# Mutating a nanobody against a Neisseria DUF4156 protein

The starting design is a 114-residue nanobody, modelled against a largely helical patch of the DUF4156 domain-containing protein from Neisseria sp. 3986. All structures and outcomes here are computed predictions, plausible but untested by experiment.

Target sequence: MMIRKPLLLLAAAAGLTACANNQTKLGTSGSQLSEIRYICIIDNPKAAQPELSSRIAQALQQNGIDSETVSLPAQRKRLYEKECQYNLRYSTAGNAQSLTQMSVLIRTPDHPVASLRYRPDPSDNVQQQIDNVIARLLMKQ

Starting nanobody: DVQLQESGGGLVQAGGSLRLSCAASGSISDLYLMGWWRQAPGKEREFVARIVNRDTTTLADSVKGRFTISIDSAENTLALQMNRLKPEDTAVYYCFATSEKAYWGQGTQVTVSS

Folding the sequences together gives this model.
Amino acid sequence: MMIRKPLLLLAAAAGLTACANNQTKLGTSGSQLSEIRYICIIDNPKAAQPELSSRIAQALQQNGIDSETVSLPAQRKRLYEKECQYNLRYSTAGNAQSLTQMSVLIRTPDHPVASLRYRPDPSDNVQQQIDNVIARLLMKQ
Amino acid sequence: DVQLQESGGGLVQAGGSLRLSCAASGSISDLYLMGWWRQAPGKEREFVARIVNRDTTTLADSVKGRFTISIDSAENTLALQMNRLKPEDTAVYYCFATSEKAYWGQGTQVTVSS
Repeated sequence: MMIRKPLLLLAAAAGLTACANNQTKLGTSGSQLSEIRYICIIDNPKAAQPELSSRIAQALQQNGIDSETVSLPAQRKRLYEKECQYNLRYSTAGNAQSLTQMSVLIRTPDHPVASLRYRPDPSDNVQQQIDNVIARLLMKQ
Repeated sequence: DVQLQESGGGLVQAGGSLRLSCAASGSISDLYLMGWWRQAPGKEREFVARIVNRDTTTLADSVKGRFTISIDSAENTLALQMNRLKPEDTAVYYCFATSEKAYWGQGTQVTVSS
């Protein structure tokens, strides 16, 4: 069941240089973004929301990108394998009830592909928030 | 914002067919991806089909050969033709669309009886 709009947060004209601007930045390998069909998501157990890697996987799949989650350090060897030539890293701010920011980075071992600092709409449930982060990350520039 | 409204769900016998429709309205000019997900009771959402840039289609393996996805360009209506339905296809079917964010419809129930 999707969570209805429980809270309106007026993000004050959030600090322009340090805060999320909801725009995807393309990195040195940014031209590869549209070619990605498989991503290895690096799990972040310190993120504010549990199961976030699986929510990211679902959002990637609806955009045509298959994935697997890699747990470090146990699965570090997996990141050297061909299928993990692209990895996704993420971090969050806020808490389990209220994500205030999410940062996402796609990269190869050597170069960044795309990154996004995103301020989720607090009226959306967490899966919808993640769906929106991934949609924005992948939107053509 | 974009609003999505599904229709066409219902009860059908195994082996039968249904056609789902999803009408898109609002700021639809930037939509580049539309599709269908489904969710059976107690299960996570499952990808069914998508169409990218109104011409490139992908279907989940479980529905290939049985389902067809299309867009009626004149009406901005996404369709899912479902043939040879099985009890395993029973689910709520959700339309989705993507531009600067993801948009979801409210869902339409499909029930396939043995």

Numbering runs sequentially along each chain and follows no antibody scheme. The nanobody's Trp37, Phe47, Phe96 and Trp104 gather around the target's Gln58, Gln61 and Gln62. Nearby, Arg50 in CDR2 hydrogen-bonds to the backbone of target Gln61. The CDR3 loop lays Thr98, Glu100, Lys101 and Ala102 along a second stretch of the target, from Gln128 to Met139.

Each trial mutates the running best, which at first is this design.

## Trial 1: E100R and A102L

The predicted effect of E100R with A102L on binding is strongly negative. In the starting CDR3, Glu100 rests against the target's Arg136 and Met139, while the Ala102 backbone hydrogen-bonds to target Gln128 and Asn132. The variant cannot be placed reliably on the target. Arginine may repel Arg136, or leucine may crowd a close backbone approach, but this trial cannot separate the two.

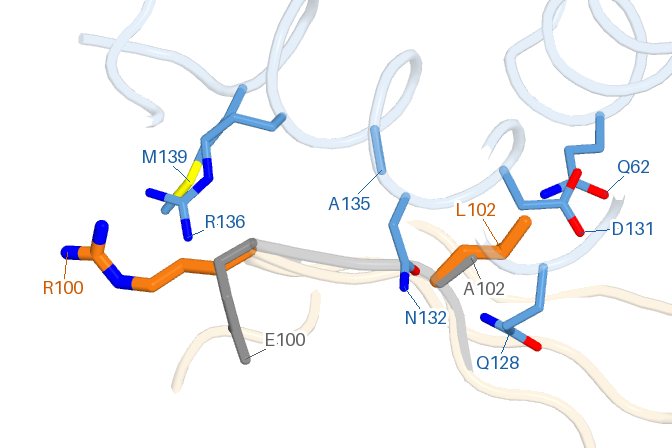
E100R and A102L laid onto the earlier pose, with old side chains gray, new ones orange and target residues, including Asn132, Arg136 and Met139, blue. In every panel, a dashed line is a polar contact in that particular model; some don't hold up in repeat predictions, and the text doesn't count them.

## Trial 2: F96W and K101F

Think of F96W with K101F as a large downgrade to predicted binding. Beforehand, the binder's Phe96 leans on target Gln62 and its Lys101 on target Asn132. Afterwards, no dependable pose emerges. Both mutations add bulk and one removes a charge, so either could be responsible.

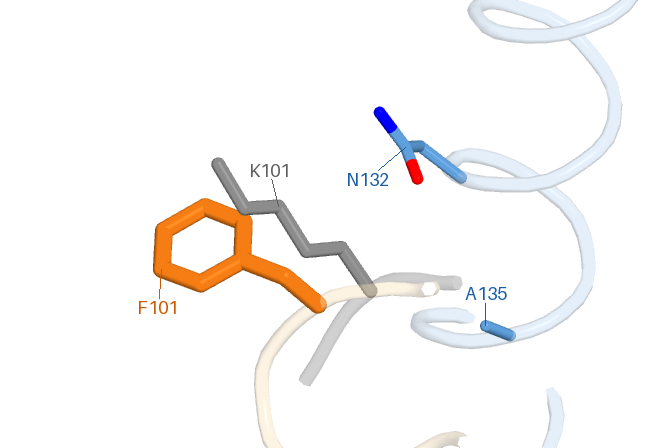
K101F laid onto the earlier pose, beside target Asn132 and Ala135.

## Trial 3: L33V and R54S

The binder bearing L33V and R54S is predicted to stick to the target better than the running best. In CDR1, Val33 grazes the target's Gln62 and Asn63, as leucine does. In CDR2, position 54 has no lasting contact before or after.

The gains appear in the framework, where Trp37 adds a hydrogen bond to target Gln62 and Arg45 meets target Gln58. Smaller side chains may let the nanobody settle more comfortably, though neither mutation can be credited alone. Both are carried forward.

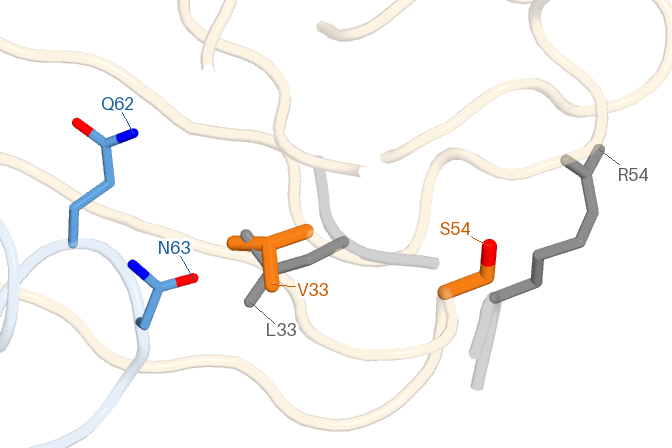
L33V and R54S, with target Gln62 and Asn63.

## Trial 4: F96L

Applied to the running best, F96L strongly disfavors modelled binding. The binder's Phe96 lies against target Gln62, and with leucine there the whole pose becomes uncertain. Leucine is still hydrophobic, which suggests that the ring's size or flat face matters.

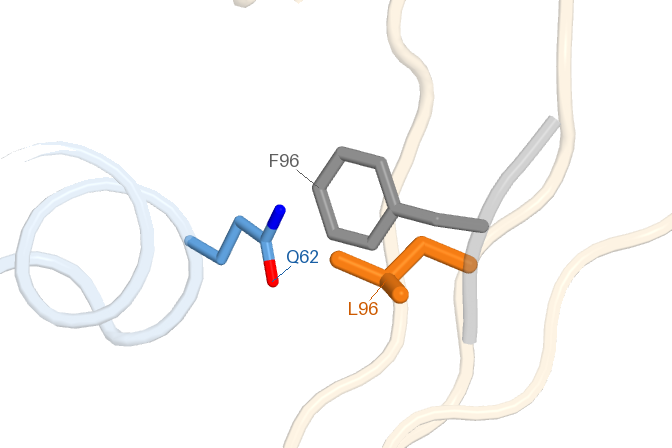
F96L beside target Gln62.

## Trial 5: M34V

With M34V in place, the binder is expected to bind the target far better. Neither methionine nor valine at this CDR1 position keeps contact with the target. Next door, however, Val33 now sits firmly against target Asn63. Meanwhile, the binder's Trp37 loses its contact with Gln58 and its hydrogen bond to Gln62, and its Arg45 loses a hydrogen bond to Gln58.

These exchanges do not obviously explain so large a gain. A compact, branched valine may support the loop from within. M34V joins the running best.

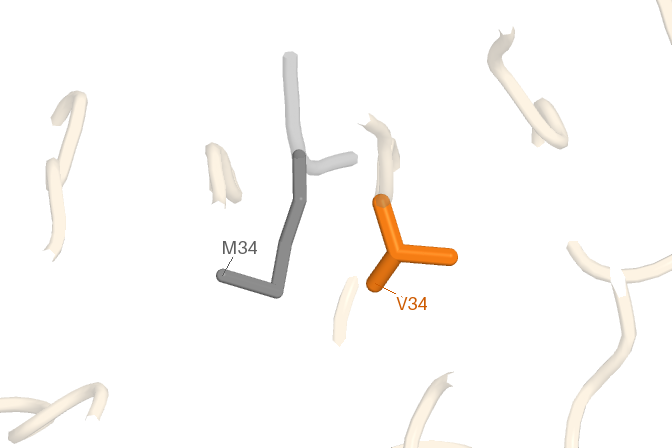
M34V, with no target residue close enough to draw.

## Trial 6: F96S

The computed effect of F96S on binding is strongly negative. Serine removes the binder's ring from beside target Gln62, and no convincing complex remains. A hydroxyl could in principle hydrogen-bond to glutamine, but so small a side chain probably leaves a gap.

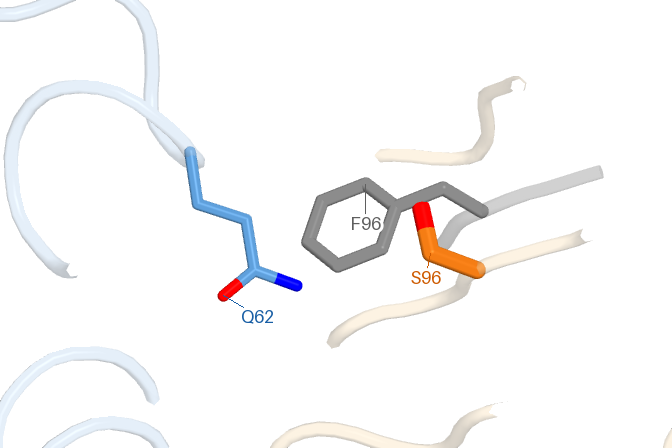
F96S beside target Gln62.

## Trial 7: E100Q

Think of E100Q as a major downgrade to expected binding. The binder's Gln100 keeps the contacts of Glu100, lying against target Arg136 and Met139 with a backbone hydrogen bond to Arg136. Contacts alone therefore do not explain the drop. Glutamine has nearly the shape of glutamate but no charge, so the likely loss is attraction to the positive Arg136.

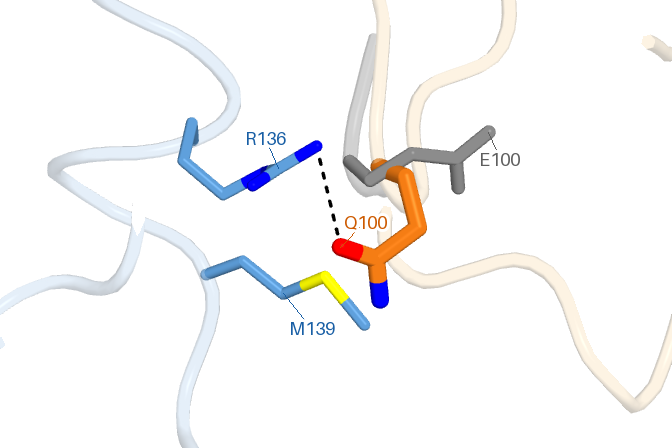
E100Q beside target Arg136 and Met139.

## Trial 8: T58D

The binder bearing T58D is modelled as sticking to the target better than the running best. Thr58 in CDR2 has no persistent target contact, whereas Asp58 brushes target Gly64. Over in CDR1, the Leu31 backbone gains a hydrogen bond to target Lys140. An extra negative charge may suit a target site that includes Arg37, Arg136 and Lys140, although no direct salt bridge appears for Asp58. T58D is carried forward.

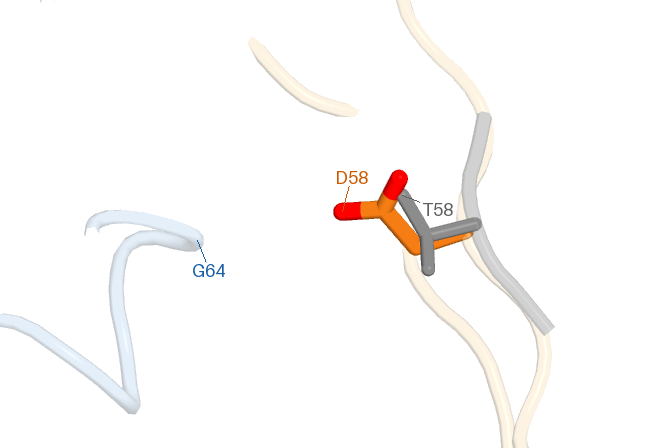
T58D beside target Gly64.

## Trial 9: K101E

Applied to the running best, K101E is predicted to disfavor binding sharply. The binder's Lys101 lies along target Asn132, and the glutamate variant finds no reliable placement. Reversing the charge may cause repulsion from the target's neighboring Asp131, and the shorter side chain may fit less well. Negative charge apparently does not help everywhere.

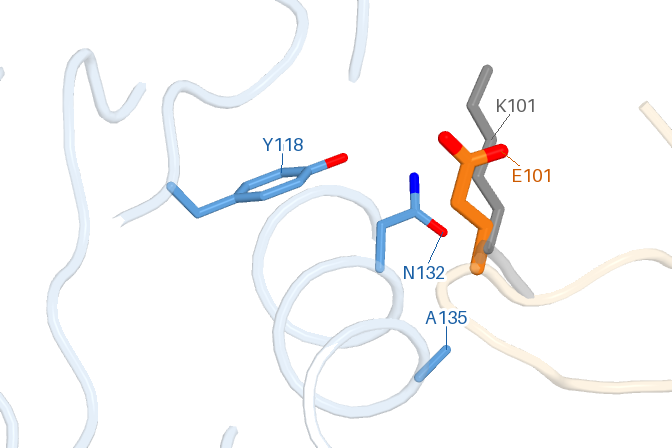
K101E laid onto the earlier pose, with target Tyr118, Asn132 and Ala135.

## Trial 10: R50Y

With R50Y in place, the binder is expected to bind the target far worse. Its Arg50 hydrogen-bonds to the backbone of target Gln61 and rests against Gly64, where a helix gives way to a loop. With tyrosine, the pose is in doubt. Helix ends often expose carbonyl oxygens, which a flexible, positive arginine probably serves better than a rigid ring.

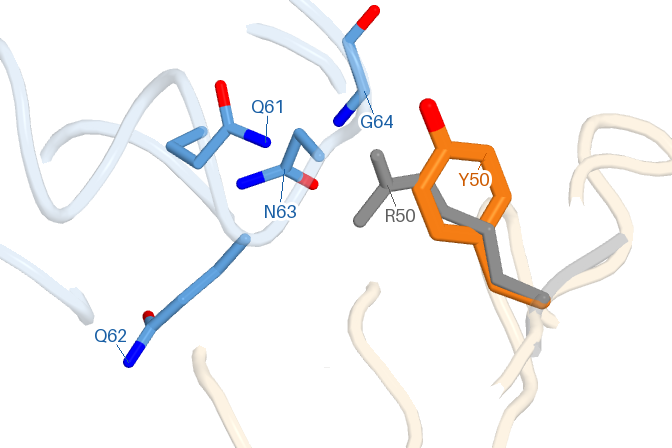
R50Y laid onto the earlier pose, with target Gln61, Gln62, Asn63 and Gly64.

## Trial 11: D30F

The predicted effect of D30F on binding is negative. Asp30 in CDR1 skims target Lys140, while Phe30 finds no regular partner. The backbone hydrogen bond from the binder's Leu31 to Lys140 also disappears. Aspartate may help keep that lysine near the loop through an attraction that phenylalanine cannot offer.

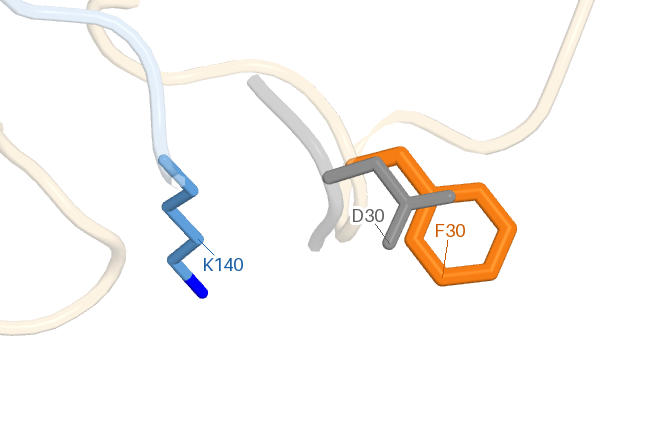
D30F beside target Lys140.

## Trial 12: S54W and A102P

Think of S54W with A102P as a steep downgrade to modelled binding. In the running best, Ser54 lightly touches target Lys140, and the Ala102 backbone hydrogen-bonds to target Asn132. The variant has no trustworthy pose. Proline restricts the backbone and lacks an amide hydrogen, so it could disrupt that bond, while tryptophan could crowd Lys140. The blame cannot be assigned to either alone.

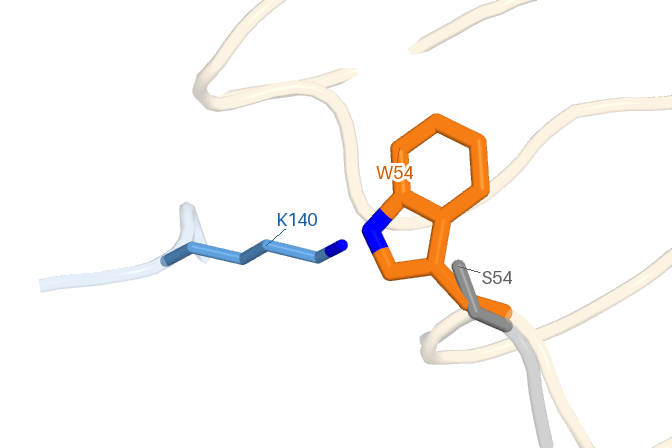
S54W laid onto the earlier pose, beside target Lys140.

## Trial 13: F96E

Applied to the running best, F96E heavily disfavors computed binding. Replacing the binder's ring beside target Gln62 again leaves the complex unresolved. Burying a charge may add a penalty, but leucine and serine also fare badly here, so the simplest inference is that all three lack phenylalanine's fit.

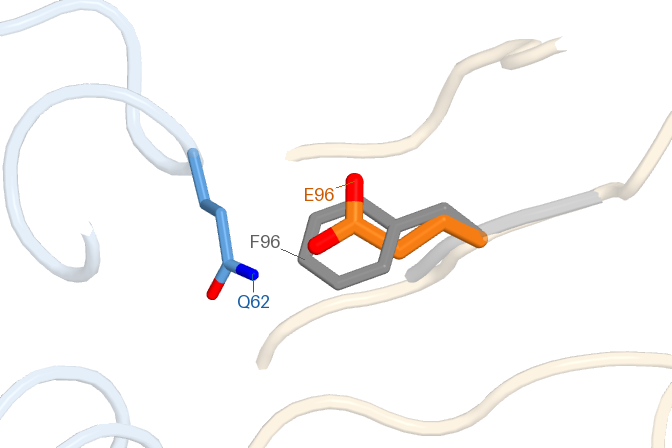
F96E laid onto the earlier pose, beside target Gln62.

## Trial 14: V52T

The binder bearing V52T is predicted to stick to the target far worse than the running best. Val52 in CDR2 makes glancing contact with target Arg37 and Asn63. Threonine loses that contact, and the pose shifts.

In CDR1, Ser29 and Leu31 lose their backbone hydrogen bonds to target Lys140, and Val33 loses its seat on Asn63. The binder's Asp30 and Tyr32 instead meet target Met139, and Tyr32 hydrogen-bonds to the backbone of target Ala135. Threonine is close to valine in size, so its added polarity may be what unsettles the arrangement.

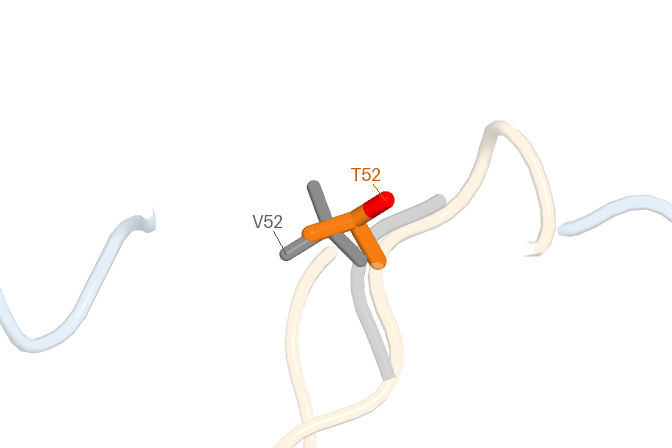
V52T, with the old binder laid onto the new pose and no target residue close enough to draw.

## Trial 15: N53E

With N53E in place, the binder is expected to bind the target much more weakly. Asn53 in CDR2 only just reaches target Ser34 and Lys140, yet the variant cannot be positioned with confidence. Glutamate near a lysine looks attractive, so the contacts offer little explanation. Asparagine may be supporting the shape of the CDR2 turn.

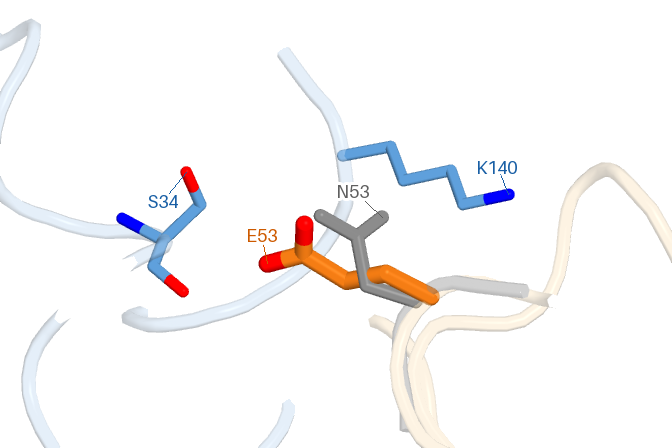
N53E laid onto the earlier pose, with target Ser34 and Lys140.

## The final design: L33V, M34V, R54S and T58D

The overall best is the design from trial 8, which carries these four mutations and is predicted to bind far better than the start.

Final nanobody: DVQLQESGGGLVQAGGSLRLSCAASGSISDLYVVGWWRQAPGKEREFVARIVNSDTTDLADSVKGRFTISIDSAENTLALQMNRLKPEDTAVYYCFATSEKAYWGQGTQVTVSS

Its interface is modelled with confidence. Much of the original core remains, and CDR1 now engages the target's Asn63, Leu138 and Lys140.

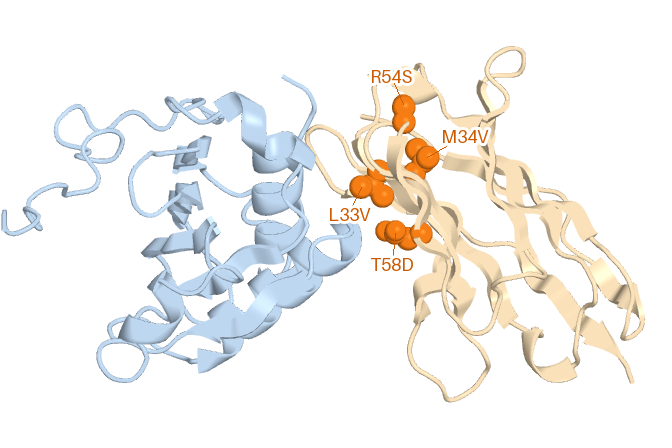
The whole final complex, with the target pale blue, the binder pale orange and the side chains changed by L33V, M34V, R54S and T58D as orange spheres.

## What this target wants from a binder

Around the target's Gln61 to Gly64, the predictions favor a phenylalanine at binder position 96 against Gln62 and an arginine at 50 reaching the Gln61 backbone. Along the target's Asn132 to Met139, they favor a negative glutamate at binder position 100 beside Arg136, and lysine over glutamate at 101. Alanine at 102, with its backbone bond to Asn132, looks worth keeping, though it is only ever mutated alongside another residue.

The binder's Trp37, Tyr32, Thr56 and Thr98 also contribute, meeting target Gln62, Leu138, Arg37 and Asn63 respectively, but their alternatives are untested. The backbones of its Ser29 and Leu31 hold target Lys140.

The predicted gains come from binder positions with little direct contact: valine at 34, aspartate at 58, and valine at 33 paired with serine at 54. Light contact does not make a position free to change, however, since the predictions also favor keeping Asp30, Val52 and Asn53. They argue against removing the ring at 96, neutralizing 100, reversing the charge at 101, putting tyrosine at 50, or adding an acid simply because a target lysine is nearby.